The target is a glutaredoxin from Nitrosopumilales, or possibly one domain of it.

Target sequence: MEKIIVFVVPAVNGHLKIIQSNLKMNHKIEILTTPSCGNCKVVEAMLDEMNIKYTVIDVTEKPEYLEKYPIFTAPGVVIDDKLVFTGIPKKHELLEKLSA

Starting antibody Fv, with VH and VL each numbered sequentially: VH: QVQLVQSGAEVKKPGSSVKVSCKASGGSFSSYSFGWVRQAPGQGLEWMGVIMPIFGIADYPQRFQGRVTITADESTATAYMELRSLRSDDTAVYYCARRGPLSRGTAAYDYWGQGTLVTVSS VL: DIQMTQSPSSLSASVGDRVTITCRASDMIYRSLNWYQHKPGEAPKLLIYSASSLQTGVPSRFSGSGSGTDFTLTINNLQPEDFATYYCQQYYSNTSSFGGGTKVEIK

Modelled complex:
Amino acid sequence: MEKIIVFVVPAVNGHLKIIQSNLKMNHKIEILTTPSCGNCKVVEAMLDEMNIKYTVIDVTEKPEYLEKYPIFTAPGVVIDDKLVFTGIPKKHELLEKLSA
Amino acid sequence: QVQLVQSGAEVKKPGSSVKVSCKASGGSFSSYSFGWVRQAPGQGLEWMGVIMPIFGIADYPQRFQGRVTITADESTATAYMELRSLRSDDTAVYYCARRGPLSRGTAAYDYWGQGTLVTVSS
Amino acid sequence: DIQMTQSPSSLSASVGDRVTITCRASDMIYRSLNWYQHKPGEAPKLLIYSASSLQTGVPSRFSGSGSGTDFTLTINNLQPEDFATYYCQQYYSNTSSFGGGTKVEIK
Repeated sequence: MEKIIVFVVPAVNGHLKIIQSNLKMNHKIEILTTPSCGNCKVVEAMLDEMNIKYTVIDVTEKPEYLEKYPIFTAPGVVIDDKLVFTGIPKKHELLEKLSA
Repeated sequence: QVQLVQSGAEVKKPGSSVKVSCKASGGSFSSYSFGWVRQAPGQGLEWMGVIMPIFGIADYPQRFQGRVTITADESTATAYMELRSLRSDDTAVYYCARRGPLSRGTAAYDYWGQGTLVTVSS
Repeated sequence: DIQMTQSPSSLSASVGDRVTITCRASDMIYRSLNWYQHKPGEAPKLLIYSASSLQTGVPSRFSGSGSGTDFTLTINNLQPEDFATYYCQQYYSNTSSFGGGTKVEIK
């Protein structure tokens, strides 16, 4: 279950570089949210745009998630049972974590 | 009405520690987060850290890692901030503040203690 | 840690003036910004949360705007009680931070 992501970045020699990543679709992704969280919607939209599956966890309904994954403001991004990001991840950093 | 009442002013010598208390009344304690903010003379507000009392989980800015410990006692509805290895530039007014519940999503400090003056001098 | 830069550090104004205070984040914080008022001998007071939302009990002459990295607090029709120091605060990351403050003084 892999998806190829391609993006273009500047290279040191003045040329454009194409970066191709194999996105692994078998990651377990949980977004720690609160009601009316604008930044959480940004993360969800980012994942939806990349067609990546995820689960939304409302930490006010499931407070045990805060004990295991401490956040003081939403969102939190849990990947394979580890809190990997707090806040909105930069897109390239998220893709790096999801690539083999 | 939510009130945060802090311990009284302290005078400390360099190298010692100070522990300031913040007792909450008029509302729930454990479901909120409590932050600590200080202001040295002629300086701006400086964020020192936060605690989630229900789990005893705290976080600190990098500059205070290792010197500050923030704790809470649910049975007395009291938060504490301990600052160790005091220096003269730690002279400041120290405030505790309560964040609104996480469900509101704003992380704003809407209730503040009266402040505690800590003076560090030889 | 995210750094917050306020400008100006101080300004002089008269009752009735419109004043504008800016705050810049060192990294993208979207709308995760609060504004506080602080007067000597008093605790800070929340004015604006989520960049532009007015806190209950705060006069409508206060307004906040901006998103991303650049934010503005505006005070219309400055009143005698508005002479204070104003601080922005980011809450985007678990480790919050304040701007350096803007002191608004009577001219």

All structures and outcomes here come from computation and interface scoring, with no experiment behind them.

## Trial 1: VH 52 and VL 93

How does VH M52R + VL S93T compare with the template, the best design so far? It is far inferior by the score, with no reliable pose. VH M52 in CDR-H2 lies against target L66 and F72, while VL S93 only grazes target T73. A charge may suit that hydrophobic patch poorly, but the two swaps cannot be separated.

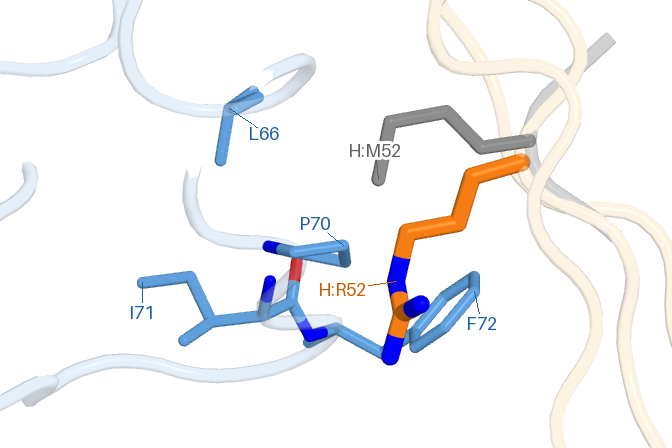
VH M52R overlaid on the template's pose near target L66 and F72, with the old side chain gray, the new one orange and the target blue. The close-ups each come from a single predicted structure, whose polar contacts are dashed; a bond that most other predictions lack is treated as absent in the text.

## Trial 2: VH 57, VL 92 and VL 94

What comes of VH I57M + VL Y92R + VL N94G? The modelled interface deteriorates sharply, leaving no trustworthy placement. VH I57 covers target E67, P70 and F72. In CDR-L3, VL Y92 hydrogen-bonds to the backbone of target I88, and VL N94 to that of P70 and F72. Arginine and glycine probably cannot reproduce those bonds.

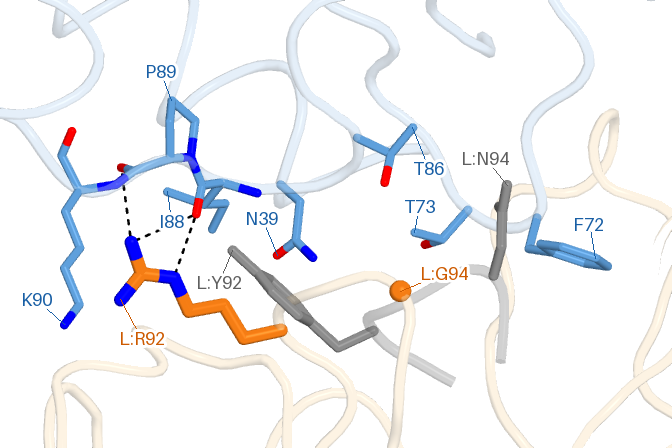
VL Y92R and VL N94G near target F72, T86 and I88.

## Trial 3: VH 59 and 102

Do two aromatics, VH D59Y + VH L102F, change the fit? The variant is much inferior by the score, and its pose is uncertain. VH D59 borders target F72, and VH L102 in CDR-H3 rests on target T34, L66 and T73. Either ring could crowd its site.

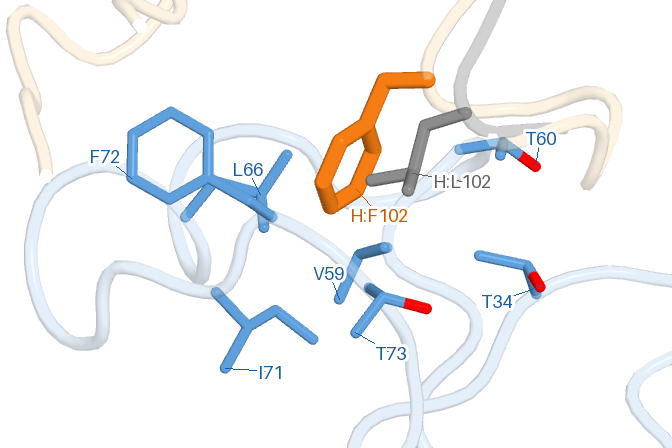
VH L102F overlaid on the template's pose near target T34, L66 and T73.

## Trial 4: VL 30 and 32

How does CDR-L1 take VL Y30L + VL S32Y? The modelled interface deteriorates greatly and has no dependable pose. VL Y30 leans on target I88, and VL S32 hydrogen-bonds to target N39. Leucine offers less surface, while tyrosine may be too long to replace serine.

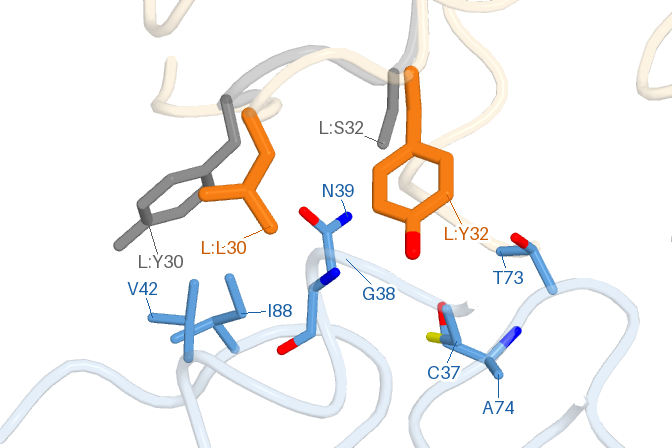
VL S32Y and VL Y30L overlaid on the template's pose near target N39, V42 and I88.

## Trial 5: VH 50, 52 and 99

What happens with VH V50I + VH M52F + VH R99I? This design is far inferior by the score and cannot be placed with confidence. All three original residues touch target F72, and VH R99 also hydrogen-bonds to its backbone. The replacements are hydrophobic, so shape may matter as much as chemistry around this ring.

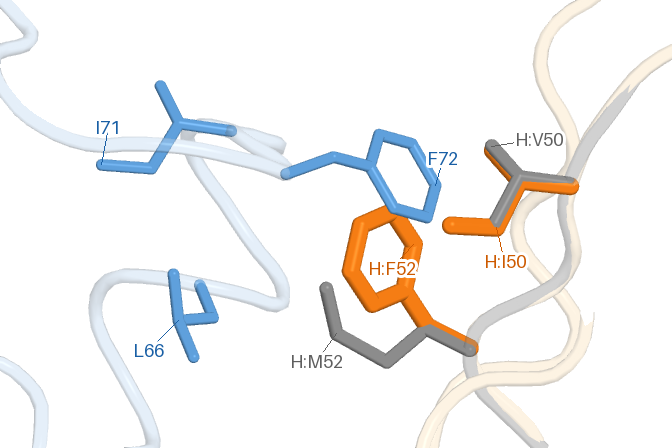
VH M52F and VH V50I overlaid on the template's pose near target L66, I71 and F72.

## Trial 6: VH 50, VL 91 and VL 92

Where does VH V50S + VL Y91D + VL Y92F lead? The modelled interface deteriorates severely, with no convincing pose. Serine shrinks a hydrophobic neighbor of target F72, aspartate replaces a ring that skims target T73, and phenylalanine lacks the hydroxyl for bonding to target I88. No single swap can be blamed.

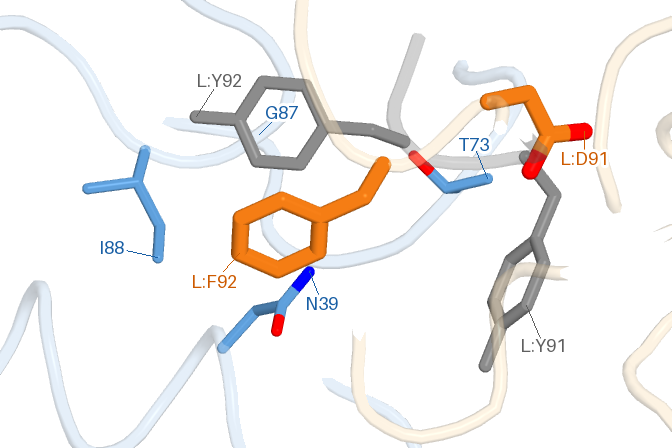
VL Y92F and VL Y91D near target T73, G87 and I88.

## Trial 7: VH 52

What does VH M52N do alone? It is far inferior by the score, and the pose becomes unreliable. Asparagine is shorter and more polar than methionine, so it likely cannot cover target L66 and F72 in the same way.

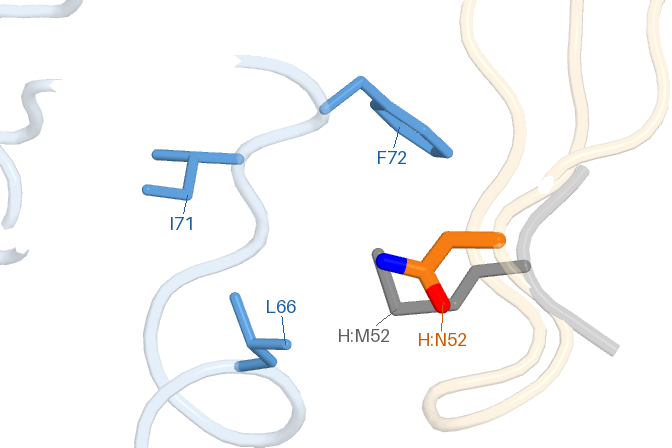
VH M52N overlaid on the template's pose near target L66, I71 and F72.

## Trial 8: VH 52, VH 57 and VL 27

How does VH M52D + VH I57Y + VL D27Y fare? The modelled interface deteriorates heavily, without a credible pose. The swaps put a charge beside target L66 and F72, add bulk near target P70, and remove the acid that forms VL D27's salt bridge with target K90. Any of these could contribute.

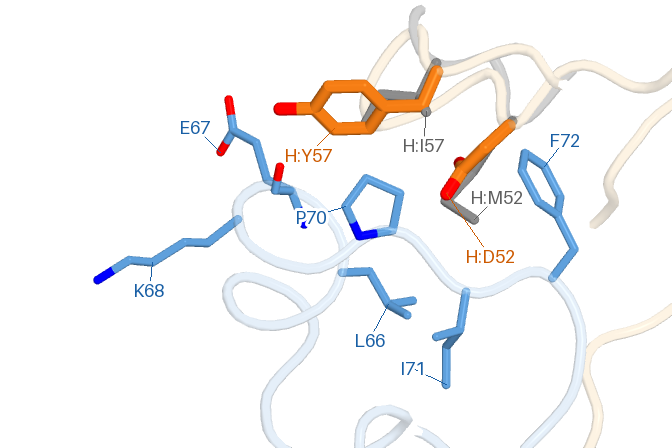
VH I57Y and VH M52D overlaid on the template's pose near target L66, E67, P70 and F72.

## Trial 9: VH 99, VH 102 and VL 93

What follows from VH R99M + VH L102M + VL S93T? The result is far superior by the score and becomes the template. VH M99 gives up arginine's backbone bond and only brushes target F72. VH M102 keeps target T34 and L66, trading T73 for T60 and F72, while VL T93 just reaches target T86. VH S33 now meets target F72 as VH D59 leaves it. Flexible methionines and one less charge may suit this hydrophobic area, though the credit is shared.

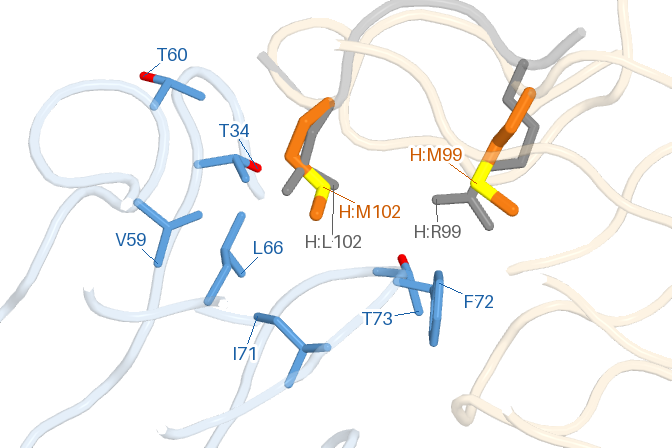
VH L102M and VH R99M near target T34, T60, L66 and F72.

## Trial 10: VH 54 and VL 91

What is the effect of VH I54K + VL Y91D? The modelled interface improves, and both swaps carry forward. VH K54 grazes target P63, where isoleucine had no steady contact, and VL D91 touches target T73 more lightly than tyrosine did. VH M102 shifts from target F72 toward V59, and VH S103 settles on target P35. These modest changes do not clearly explain the gain.

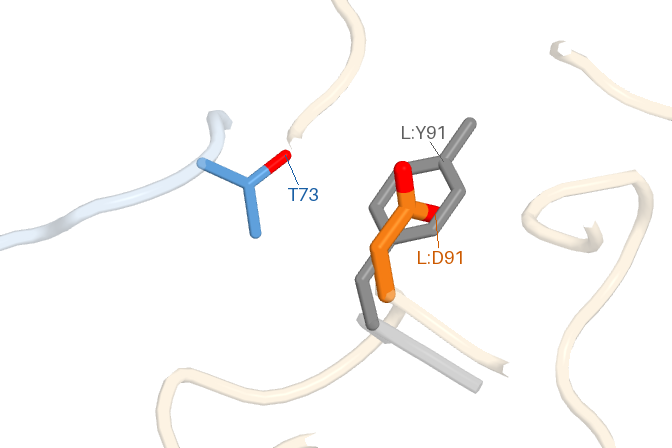
VL Y91D beside target T73.

## Trial 11: VH 103

Does VH S103A make a difference? It is about level by the score, so the template stands. Alanine still sits on target P35, a backbone hydrogen bond to target S36 disappears, and VH M102 picks up target I71 and F72. The serine appears dispensable.

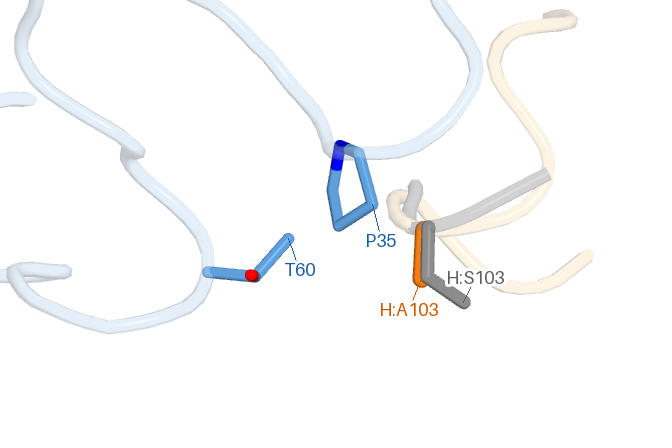
VH S103A near target P35 and T60.

## Trial 12: VH 33 and VL 94

How does the template respond to VH S33G + VL N94F? The modelled interface deteriorates drastically, and no firm pose emerges. Both original residues touch target F72. Glycine removes one side chain, and phenylalanine cannot make asparagine's bonds to the backbone of target P70 and F72. As in trial 2, losing VL N94 is a plausible but unisolated cause.

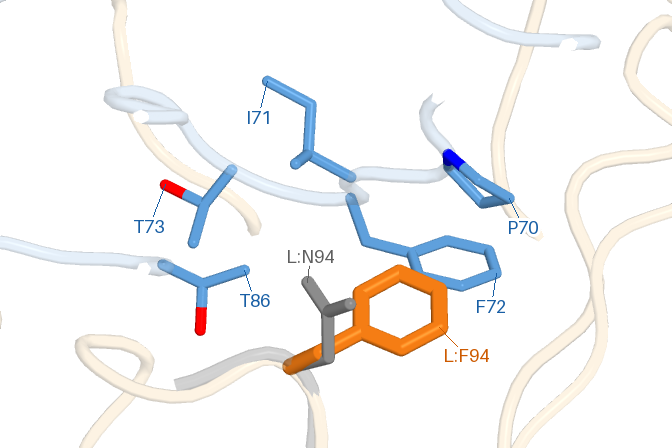
VL N94F overlaid on the template's pose near target P70, I71 and F72.

## Trial 13: VH 55

What does VH F55L bring? A design far inferior by the score. Phenylalanine spans target P63, L66 and E67, whereas leucine misses P63. VH M52 also loses target L66, and VH I57 loses target E67, despite gains elsewhere. The broad ring seems to seat CDR-H2 against this helix.

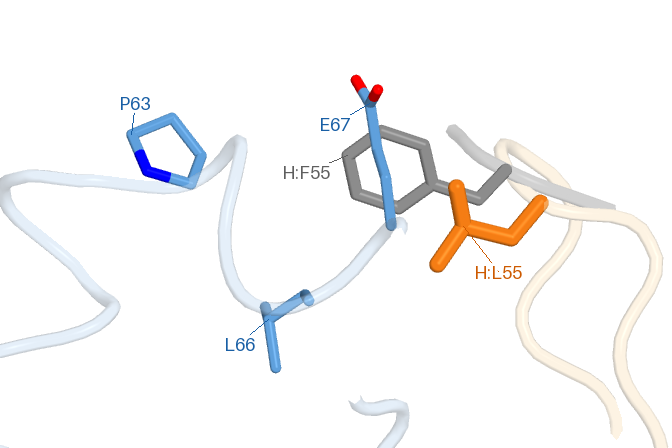
VH F55L near target P63, L66 and E67.

## Trial 14: VH 52, VL 53 and VL 91

Which way does VH M52R + VL S53T + VL D91Y go? The modelled interface deteriorates. VH R52 keeps target F72 and bonds to the backbone of I71, but leaves L66. VL 53 makes no steady contact either way, and VL Y91 regains its hold on target T73. Lost hydrophobic cover may outweigh the new bond, though undoing VL Y91D could also matter.

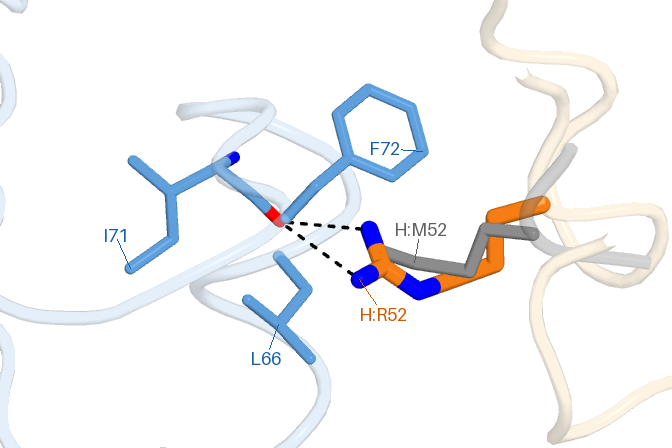
VH M52R near target L66, I71 and F72.

## Trial 15: VL 92

How does VL Y92F perform by itself? It is superior by the score and joins the template. The bond to target I88's backbone goes, but the ring now lies against both G87 and I88. VH M102 gains target I71 and F72, and VL Y30 gains target V42. Without its hydroxyl, the ring may settle more snugly. With VL Y91D also accepted, suspicion for trial 6 falls on VH V50S, although the template differed then.

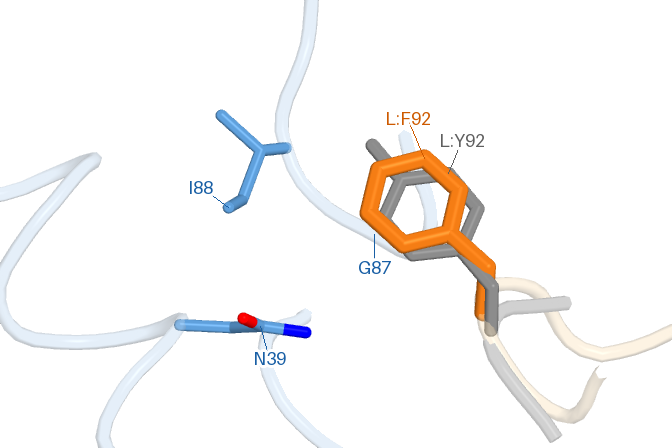
VL Y92F near target N39, G87 and I88.

## Trial 16: VH 102, VL 92 and VL 93

What results from VH M102I + VL F92Y + VL T93S? The variant is inferior by the score. Methionine rests against target V59, T60, I71 and F72, while isoleucine only skims the area and misses F72. VL Y92 recovers its bond to target I88 but loses G87. VL S93 still meets target T86, though VL N94 loses a backbone bond there. Shorter reach at VH 102 probably adds to the cost of restoring tyrosine.

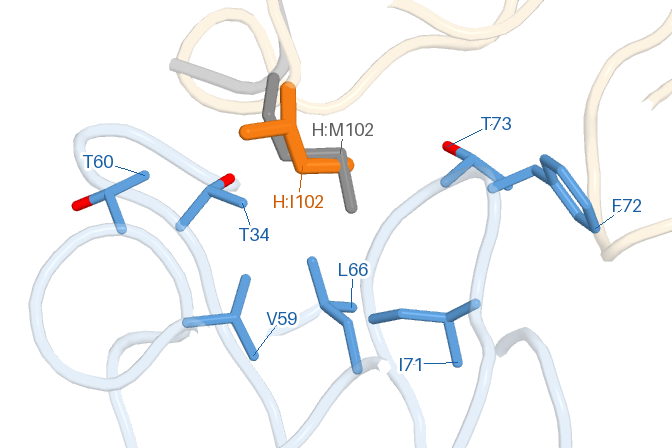
VH M102I near target V59, T60, I71 and F72.

## Trial 17: VH 102 and VL 92

And what of VH M102V + VL F92Y? The modelled interface deteriorates steeply. Valine brushes target T34, V59 and T60 but reaches neither I71 nor F72. VL T93 and VL N94 lose ties to target T86, and neither the restored bond to I88 nor new backbone bonds to T73 compensate. The larger drop than in trial 16 fits a need for length at VH 102, though those variants also differ at VL 93.

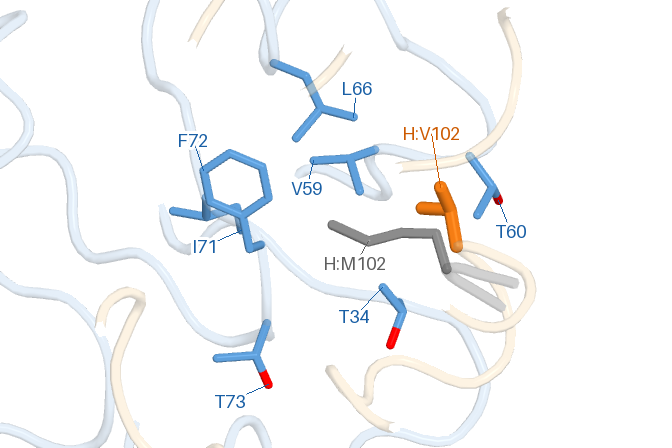
VH M102V near target T34, V59, T60 and F72.

## What the predictions favor

The best design comes from trial 15 and carries VH I54K + VH R99M + VH L102M + VL Y91D + VL Y92F + VL S93T. It is far superior to the start by the score, with a confidently modelled interface.

Final sequence: VH: QVQLVQSGAEVKKPGSSVKVSCKASGGSFSSYSFGWVRQAPGQGLEWMGVIMPKFGIADYPQRFQGRVTITADESTATAYMELRSLRSDDTAVYYCARMGPMSRGTAAYDYWGQGTLVTVSS VL: DIQMTQSPSSLSASVGDRVTITCRASDMIYRSLNWYQHKPGEAPKLLIYSASSLQTGVPSRFSGSGSGTDFTLTINNLQPEDFATYYCQQDFTNTSSFGGGTKVEIK

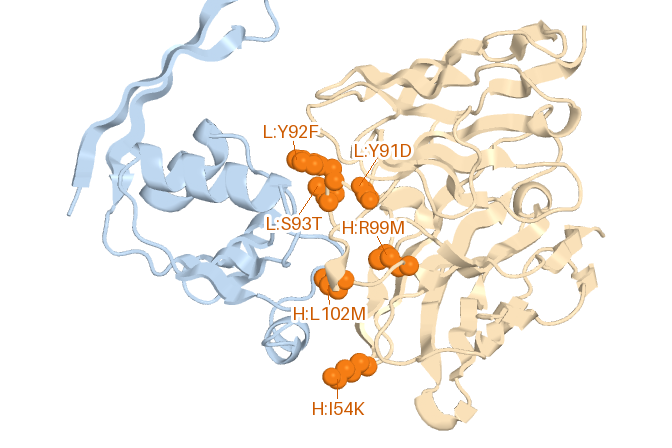
The whole final complex, with the target pale blue, the binder pale orange and the side chains that differ from the start as orange spheres.

The predictions favor a close, mostly hydrophobic fit around target F72, supplied by VH S33, V50, M52 and M102. VH 52 and 102 do best with long, flexible methionine, and VH 55 with a broad ring against the helix bearing target L66 and E67. Over target G87 and I88, VL 92 prefers phenylalanine to tyrosine.

The polar contacts that persist are VL N94 with the target backbone at P70 and F72, VL S32 with target N39, and VL D27 with target K90. They look worth keeping, though none is tested alone. VH 103 accepts either serine or alanine.

The models argue against polar or charged residues at VH 52, leucine at VH 55 and, less directly, short branched side chains at VH 102. On this target, an added hydrogen bond is not predicted to make up for lost packing.